Interviewer: The target is the transcriptional regulator WhiB, with this sequence: MDWRSKAACLKENPEMFFPVGSSSAAVAQAERAKAVCGECNVRERCLTYALETGQDTGVWGGASEDERKSLRRRIAREQRVASLV

The starting antibody Fv is: VH: QVQLKESGPGLVAPSQSLSITCTVSGFSLTSSAVHWVRQPPGKGLEWLGVIHILGVTFYNSALMSRLSINRDNSKSQVFLKLNSLQTDDTAIYYCAREDGEDETKLAYWGQGTLVTVSA VL: DIQMTQSPASLSASVGETVTITCRASENDKILIAWYQHKQGKSPQLLVYNTNKLAEGVPSRFSGSGSGTQFSLKINSLQPEDFGSYYCQHVSLLRSTFGGGTKLEIK

Modelled complex:
């Protein structure tokens, strides 16, 4: 898992990536976390890992929990369609 | 009527940045993903990246260090930015919409805008 | 990234002939292919999606097939308006890749 050693978030407080609740403070925290992920050289690898392993909480690869749920639904549909070809 | 239209600078000098705006109508950016594709003169189509309905982006790995895609949903606009331009970034640039929320087929394309990178 | 190797790079055929263009994916499993026609001065036009589904308004002489790593676009009874370039596309949520293209010239 060589990509994790290159993650930009390792330089930050880990708690930043796990905002709690839906308050304006939690939204602002999520946006700061996404900004750090936006500068990360391994952002897409991190996001792919989170999608594959089903990470339920936190910001991973610049994506929130709700964004990842939407992406996982799309992935499942694509896999189902591809298996029916 | 679904429509997409690219608006770009035409001519840009090397080492500068390219900004292209895709203005869409007939659909919401929250319901369909938008892709960017380019074609250099005499060459094939090259996929650049996508912005999905919730704003998550993916980029061509060869260009991801120089490329960003953003949007303004209220203005129905998607923005492409490409930094550190070289002459081989000369191409016709297209934006294209997926047909449907869960479909990954590019059924609707803009007319394209030519960008020339030249000193 | 998945690489898409498209062949032939160019093809010359007569009206009425049947031609086949192929595309090979560098990786296997659960991929979907789209096919596009692109004429100079125009935007690309979707022909086939989900590997074998014909797009709306596309003549039935076009068909897509394949699975695994091997995919094909077939054009039966070639017409004068079919000249131009053809591209396969690997379609994925995360990333997409076009094949190198096939230029189809009508004799």
């Amino acid at each position: 898992m060589d990509w994790r050693s290159k993650a930009a978030c390792l330089k930050e407080n880990p708690e930043m990536f796990f905002p709690v609740g839906s308050s304006s403070a939690a939204v602002a925290q999520a946006e700061r976390a996404k900004a750090v992920c936006g500068e990360c050289n391994v952002r897409e690898r991190c996001l792919t890992y989170a999608l594959e392993t089903g990470q339920d909480t936190g910001v991973w690869g610049g994506a929130s929990e709700d964004e990842r749920k939407s992406l996982r639904r799309r992935i499942a549909r694509e896999q189902r369609v591809a298996s029916l070809v | 009527q679904v429509q997409l239209k690219e608006s770009g600078p035409g001519l840009v000098a090397p080492s500068q940045s390219l900004s292209i705006t895709c203005t869409v109508s007939g659909f919401s950016l929250t319901s369909s993903a938008v892709h960017w594709v380019r074609q250099p003169p005499g060459k094939g189509l090259e996929w650049l990246g996508v912005i999905h309905i919730l704003g998550v982006t993916f980029y061509n790995s060869a260009l991801m260090s120089r490329l960003s895609i953003n949007r303004d949903n209220s203005k129905s606009q998607v923005f492409l930015k490409l930094n550190s331009l070289q002459t081989d970034d000369t191409a016709i640039y297209y934006c294209a919409r997926e047909d449907g929320e869960d479909e990954t087929k590019l059924a609707y394309w803009g007319q394209g805008t030519l960008v020339t990178v030249s000193a | 990234d998945i690489q898409m190797t498209q062949s032939p790079a160019s093809l010359s055929a007569s009206v009425g002939e049947t031609v086949t263009i192929t595309c090979r994916a560098s990786e296997n499993d659960k991929i979907l292919i789209a096919w596009y026609q692109h004429k100079q001065g125009k935007s690309p036009q979707l022909l086939v999606y989900n590997t074998n589904k014909l797009a709306e308004g596309v003549p039935s002489r076009f068909s897509g097939s394949g699975s695994g790593t091997q995919f094909s676009l077939k054009i039966n009874s070639l017409q004068p308006e079919d000249f131009g370039s053809y591209y396969c596309q690997h379609v994925s949520l995360l990333r997409s890749t076009f094949g190198g293209g096939t230029k189809l010239e009508i004799k």

Designer: All structures and binding outcomes here are computed predictions, and nothing is measured.

Interviewer: Numbering sequentially along each chain, the first variant has VH Y59N and VL T51V. What happens?

Designer: Predicted affinity increases, and this becomes the baseline, the design we build on. VH Asn59 keeps the tyrosine's backbone hydrogen bond to target Glu44, and VL Val51 rests against target Val85 as threonine does. Replacing a hydroxyl with a methyl may suit that nonpolar neighbor, but either change could be responsible.

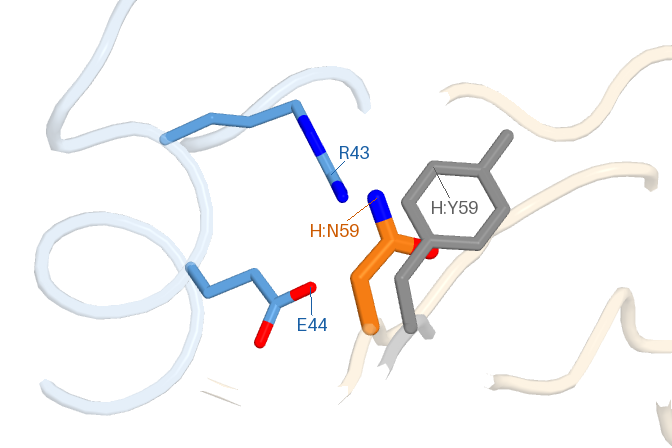
VH Y59N near target Arg43 and Glu44, with the old side chain gray, the new one orange and target residues blue. These views use one predicted model apiece and draw its polar contacts as dashes; the description keeps to bonds found in a majority of the models.

Interviewer: What about reverting with VH N59Y and adding VH E98D?

Designer: Predicted binding is weaker, so the baseline stays. The backbone bond to target Glu44 survives, but the salt bridge from VH Glu98 to target Arg74 dwindles to a marginal contact. Aspartate has the same charge and is one carbon shorter, so it may lack the reach.

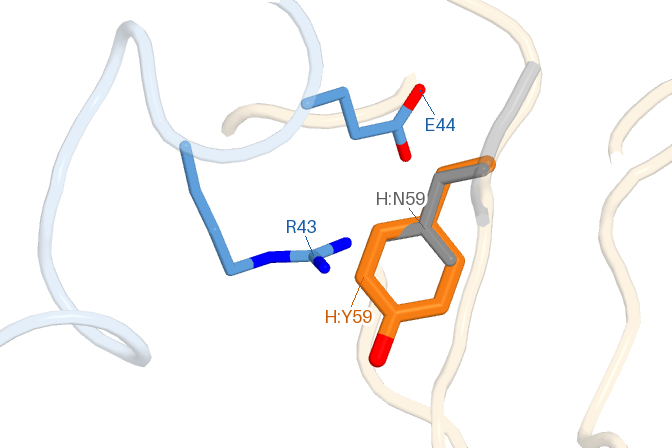
VH N59Y near target Arg43 and Glu44.

Interviewer: And VH E103W with VL L32V?

Designer: The calculation strongly disfavors them. In the baseline, VH Glu103 forms a salt bridge with target Arg77, and VL Leu32 lies against target Glu78, Val81 and Ala82. Tryptophan removes the charge and valine shortens the side chain, but the model cannot place this variant reliably, so its contacts are unknown.

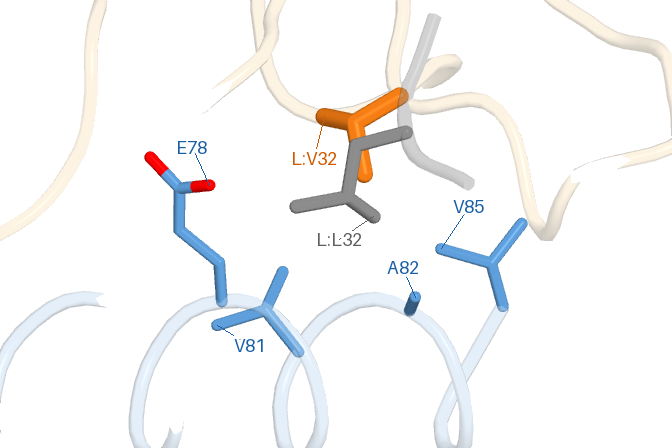
VL L32V beside target Glu78, Val81, Ala82 and Val85.

Interviewer: How do VL L32S and VL N50D fare?

Designer: Predicted affinity decreases sharply. Both original residues touch target Val81, and the variant has no dependable binding geometry. A small polar serine and a charged aspartate are plausibly poor partners for that nonpolar stretch of helix.

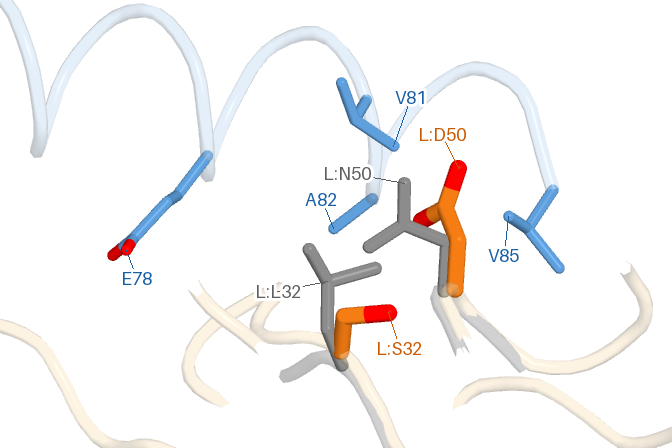
VL L32S and N50D laid onto the baseline's pose, with target Glu78, Val81, Ala82 and Val85.

Interviewer: Suppose we add acids, with VH L54D and VH T57E?

Designer: That is predicted to impair binding. VH Asp54 still sits against target Glu67, bringing like charges together, which may be costly. VH Glu57 keeps the backbone hydrogen bond to target Arg43 but loses threonine's additional bond to it. VL Asn50 also loses its packing against target Val81.

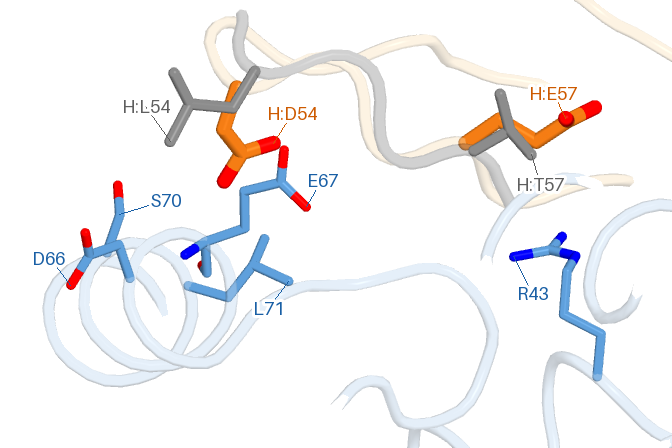
VH L54D and T57E with target Arg43, Asp66, Glu67, Ser70 and Leu71.

Interviewer: What do VH F58L and VL R95G do?

Designer: Predicted affinity is about the same, and neither is kept. VH Phe58 covers target Glu44 and Leu47, whereas leucine reaches only Glu44. Glycine removes the salt bridge from VL Arg95 to target Glu44, and VH Thr57 loses a hydrogen bond to target Arg43. The contacts don't explain why these losses are tolerated.

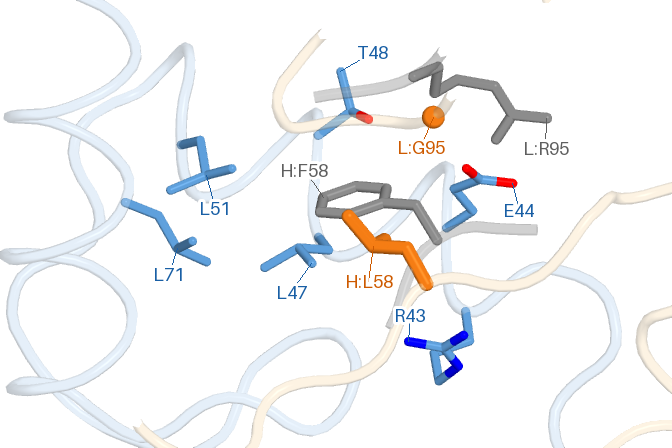
VH F58L and VL R95G with target Arg43, Glu44, Leu47, Thr48, Leu51 and Leu71.

Interviewer: And VH F58E together with VL L93K?

Designer: By the model, that variant is far less likely to bind. No trustworthy complex emerges. Glutamate would replace an aromatic ring with a negative charge beside target Glu44 and Leu47, a plausible mismatch. VL Leu93 only grazes target Thr48 and Glu52 in this baseline, but the lysine could also contribute.

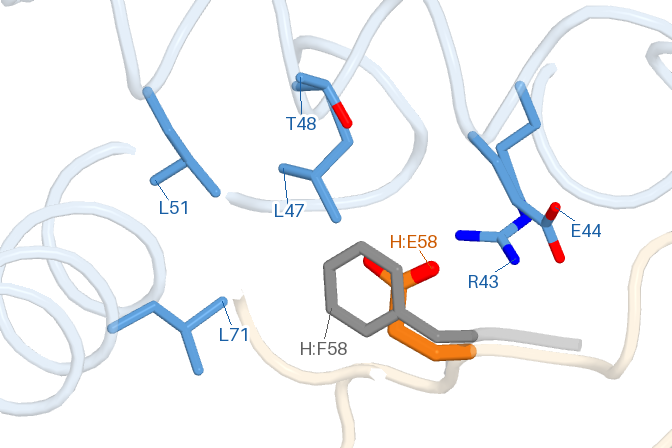
VH F58E with target Arg43, Glu44, Leu47, Thr48, Leu51 and Leu71.

Interviewer: What comes of VH I53Q and VH E98P?

Designer: Predicted binding is stronger, and both enter the baseline. VH Ile53 has no consistent target contact, while glutamine hydrogen-bonds to target Arg74. Proline gives up the VH Glu98 salt bridge to that same arginine, so the bridge is dispensable in this setting. Elsewhere, VH Glu101 gains packing against target Arg77, and VL Asn50 loses it at target Val81. Proline may reshape CDR-H3, but its effect can't be separated from glutamine's.

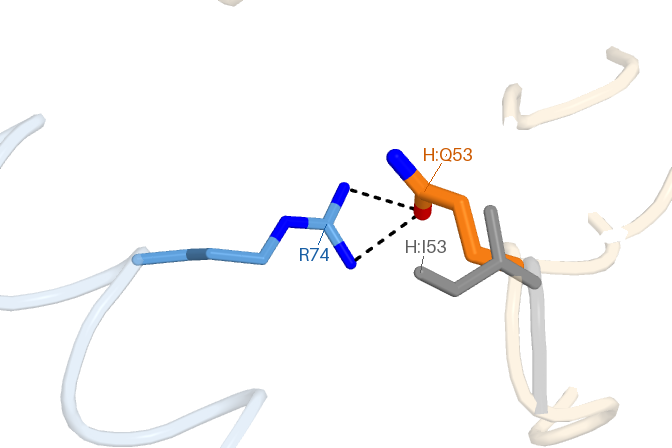
VH I53Q beside target Arg74.

Interviewer: What if VH Q53I restores the isoleucine, alongside VH D102T?

Designer: Predicted affinity decreases greatly. The changes remove the glutamine that bonds to target Arg74 and the charge that pairs VH Asp102 with target Arg77. Losing partners for both arginines is a reasonable explanation, though the modelled complex is too uncertain to confirm it.

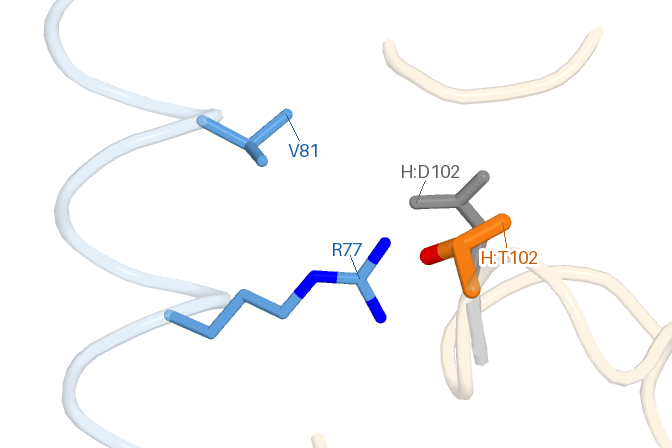
VH D102T near target Arg77 and Val81.

Interviewer: How about VH S32Y and VL S92R?

Designer: The pair is disfavored by the calculation. Neither residue at VH position 32 engages the target, and VL Arg92 only brushes target Glu78, as serine does. The cost may be indirect: despite some new packing elsewhere, VH Glu101 loses a salt bridge to target Arg77, VH Phe58 leaves target Glu44, and VL Leu93 leaves target Arg74.

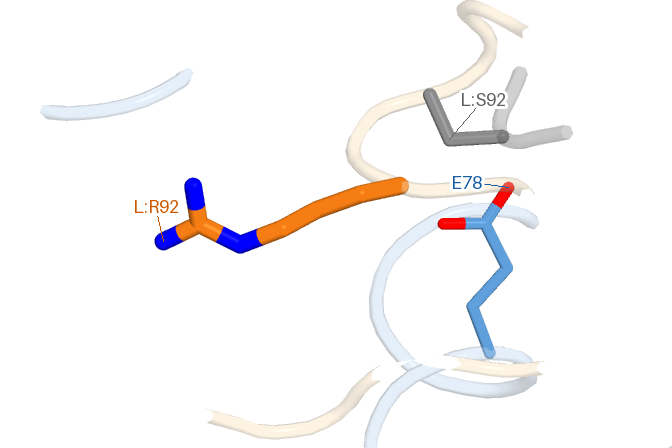
VL S92R beside target Glu78.

Interviewer: And VH H52Y with VL N50S?

Designer: Predicted binding is much weaker. VH His52 only skims target Leu71 and Arg74, as VL Asn50 does target Val81 and Val85. The variant has no reliable placement, and those faint contacts don't explain so large an effect.

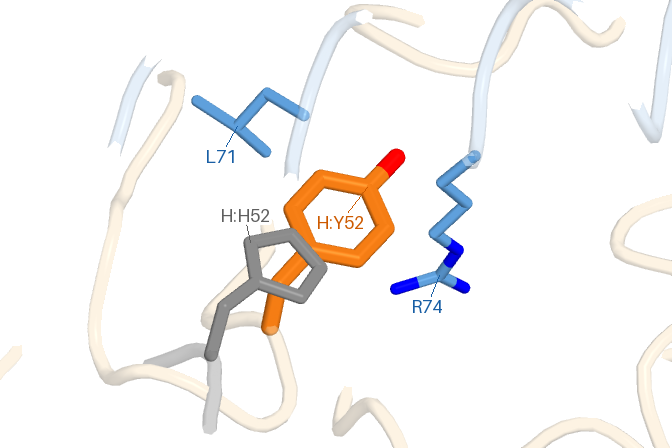
VH H52Y near target Leu71 and Arg74.

Interviewer: What happens with VH Q53D and VL R95H?

Designer: They are predicted to improve binding, and both carry forward. VH Asp53 turns glutamine's hydrogen bond with target Arg74 into a salt bridge. VL Arg95 has no stable target contact in the outgoing baseline, whereas histidine hydrogen-bonds to target Glu44. VH Leu54 and VL Leu93 also settle against target Leu71. These gains apparently outweigh losing VH Val56's contact with target Glu67 and VH Glu103's bridge to target Arg74.

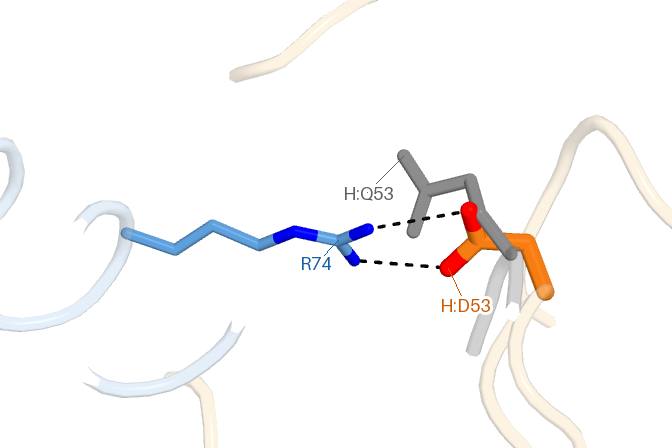
VH Q53D beside target Arg74.

Interviewer: From there, what do VH L54D and VL N50Q give?

Designer: A large decrease in predicted affinity. VH Leu54 now lies against target Glu67 and Leu71, so aspartate would put a short, charged side chain by an acid and a nonpolar residue. VL Asn50 hardly reaches target Val81 and Val85. Without a credible complex, the blame can't be assigned to either change.

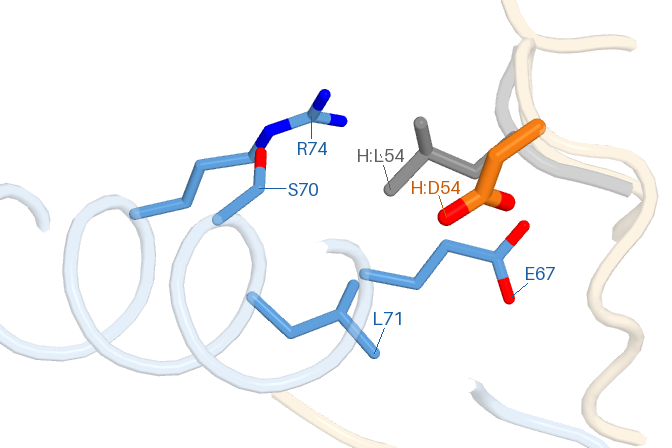
VH L54D laid onto the baseline's pose, with target Glu67, Ser70, Leu71 and Arg74.

Interviewer: And VL L32R with VL N50Y?

Designer: The model makes this variant much less likely to bind. VL Arg32 gains a salt bridge to target Glu78, and VL Tyr50 packs against target Val81. However, leucine's contacts with target Val81 and Ala82 disappear, VL Val51 leaves target Val85, and VH Glu101 and Asp102 lose their bridges to target Arg77. The new contacts seem not to repay that disruption.

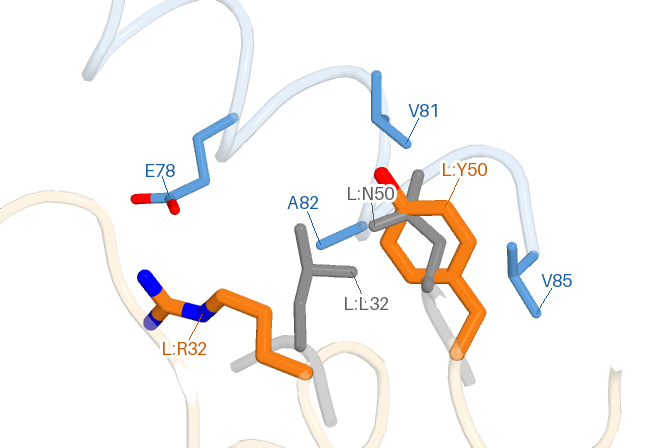
VL L32R and N50Y with target Glu78, Val81, Ala82 and Val85.

Interviewer: What about VH F58N plus VL L32V?

Designer: They are predicted to impair binding severely. The baseline's phenylalanine meets target Glu44 and Leu47, and its leucine meets target Val81 and Ala82. Both replacements are smaller and may thin the packing at opposite ends of the site, though no convincing pose is available to show it.

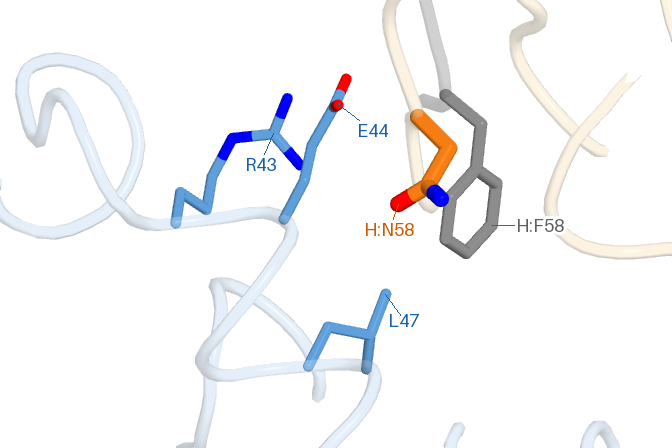
VH F58N near target Arg43, Glu44 and Leu47.

Interviewer: How does VH F58L do when paired with VH G100E?

Designer: Predicted affinity decreases. This time leucine keeps target Leu47 and loses Glu44, while VH Glu100, like glycine, finds no lasting partner. Some packing appears elsewhere, but the VH Glu101 and Asp102 bridges to target Arg77 go, as does the VL His95 bond to target Glu44. Since F58L is tolerated in another pairing, a disturbed CDR-H3 is a possible cause.

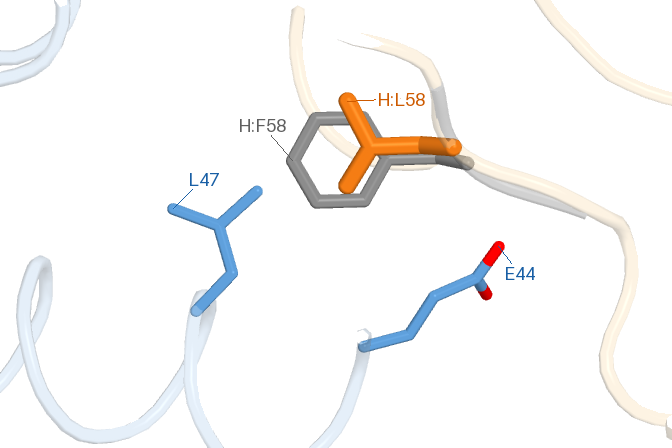
VH F58L beside target Glu44 and Leu47.

Interviewer: And VH L54E with VL L93N?

Designer: Predicted binding is essentially unchanged, so the baseline stands. VH Glu54 stays against target Glu67 and trades Leu71 for a salt bridge to Arg74, perhaps using reach that aspartate lacks. VL Asn93 gives up target Leu71 and Ile75 but adds hydrogen bonds to Arg74 and Glu78, keeping the backbone bond to Glu78. Polar gains may offset nonpolar losses.

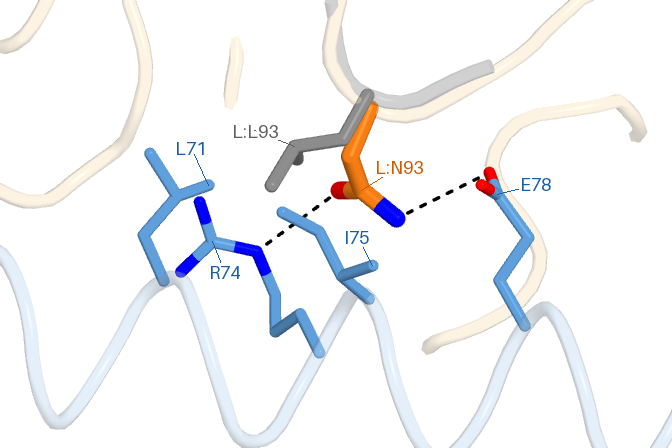
VL L93N with target Leu71, Arg74, Ile75 and Glu78.

Interviewer: What do VH N59F and VL I31T do?

Designer: The calculation neither favors nor disfavors them, and they aren't kept. VH Phe59 retains the backbone bond to target Glu44, which needs no particular side chain. VL Thr31 loses only isoleucine's glancing contact with target Ala82.

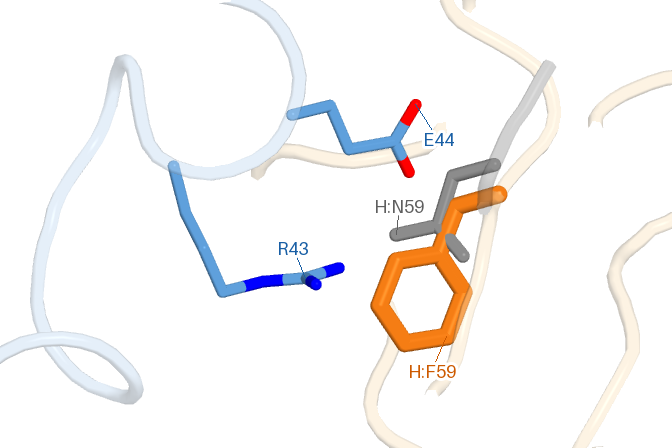
VH N59F near target Arg43 and Glu44.

Interviewer: Which design is best overall?

Designer: The baseline carrying VH I53D, Y59N and E98P with VL T51V and R95H, relative to the start. Its predicted binding is far stronger than the starting design's, with moderate confidence in the modelled interface. Its sequence is: VH: QVQLKESGPGLVAPSQSLSITCTVSGFSLTSSAVHWVRQPPGKGLEWLGVIHDLGVTFNNSALMSRLSINRDNSKSQVFLKLNSLQTDDTAIYYCARPDGEDETKLAYWGQGTLVTVSA VL: DIQMTQSPASLSASVGETVTITCRASENDKILIAWYQHKQGKSPQLLVYNVNKLAEGVPSRFSGSGSGTQFSLKINSLQPEDFGSYYCQHVSLLHSTFGGGTKLEIK

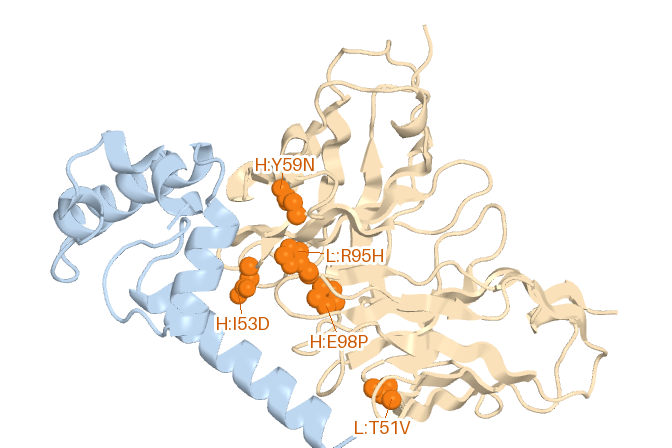
The whole final complex, with the target pale blue, the binder pale orange and side chains that differ from the start as orange spheres.

Interviewer: So what does this target want from a binder?

Designer: The predictions favor acidic partners for its helical arginines: VH Asp53 for target Arg74, and VH Glu101 and Asp102 for target Arg77. They favor nonpolar packing around those pairs, with VH Leu54, VH Val56 and VL Leu93 at target Leu71, VH Phe58 at target Leu47, VL Leu32 at target Val81 and Ala82, and VL Val51 at target Val85. Hydrogen bonds complete the site, from VH Thr57 to target Arg43, and from VL His95 and VH position 59 to target Glu44. That last is a backbone bond and accepts varied side chains, while VH Glu54 with VL Asn93 is a tolerated polar alternative to the leucines.

Because the changes come in pairs, advice on single positions is inference. Still, the predictions favor avoiding smaller or charged residues at VL position 32, polar ones at VH position 58, aspartate at VH position 54, and changes that cost CDR-H3 its salt bridges to target Arg77.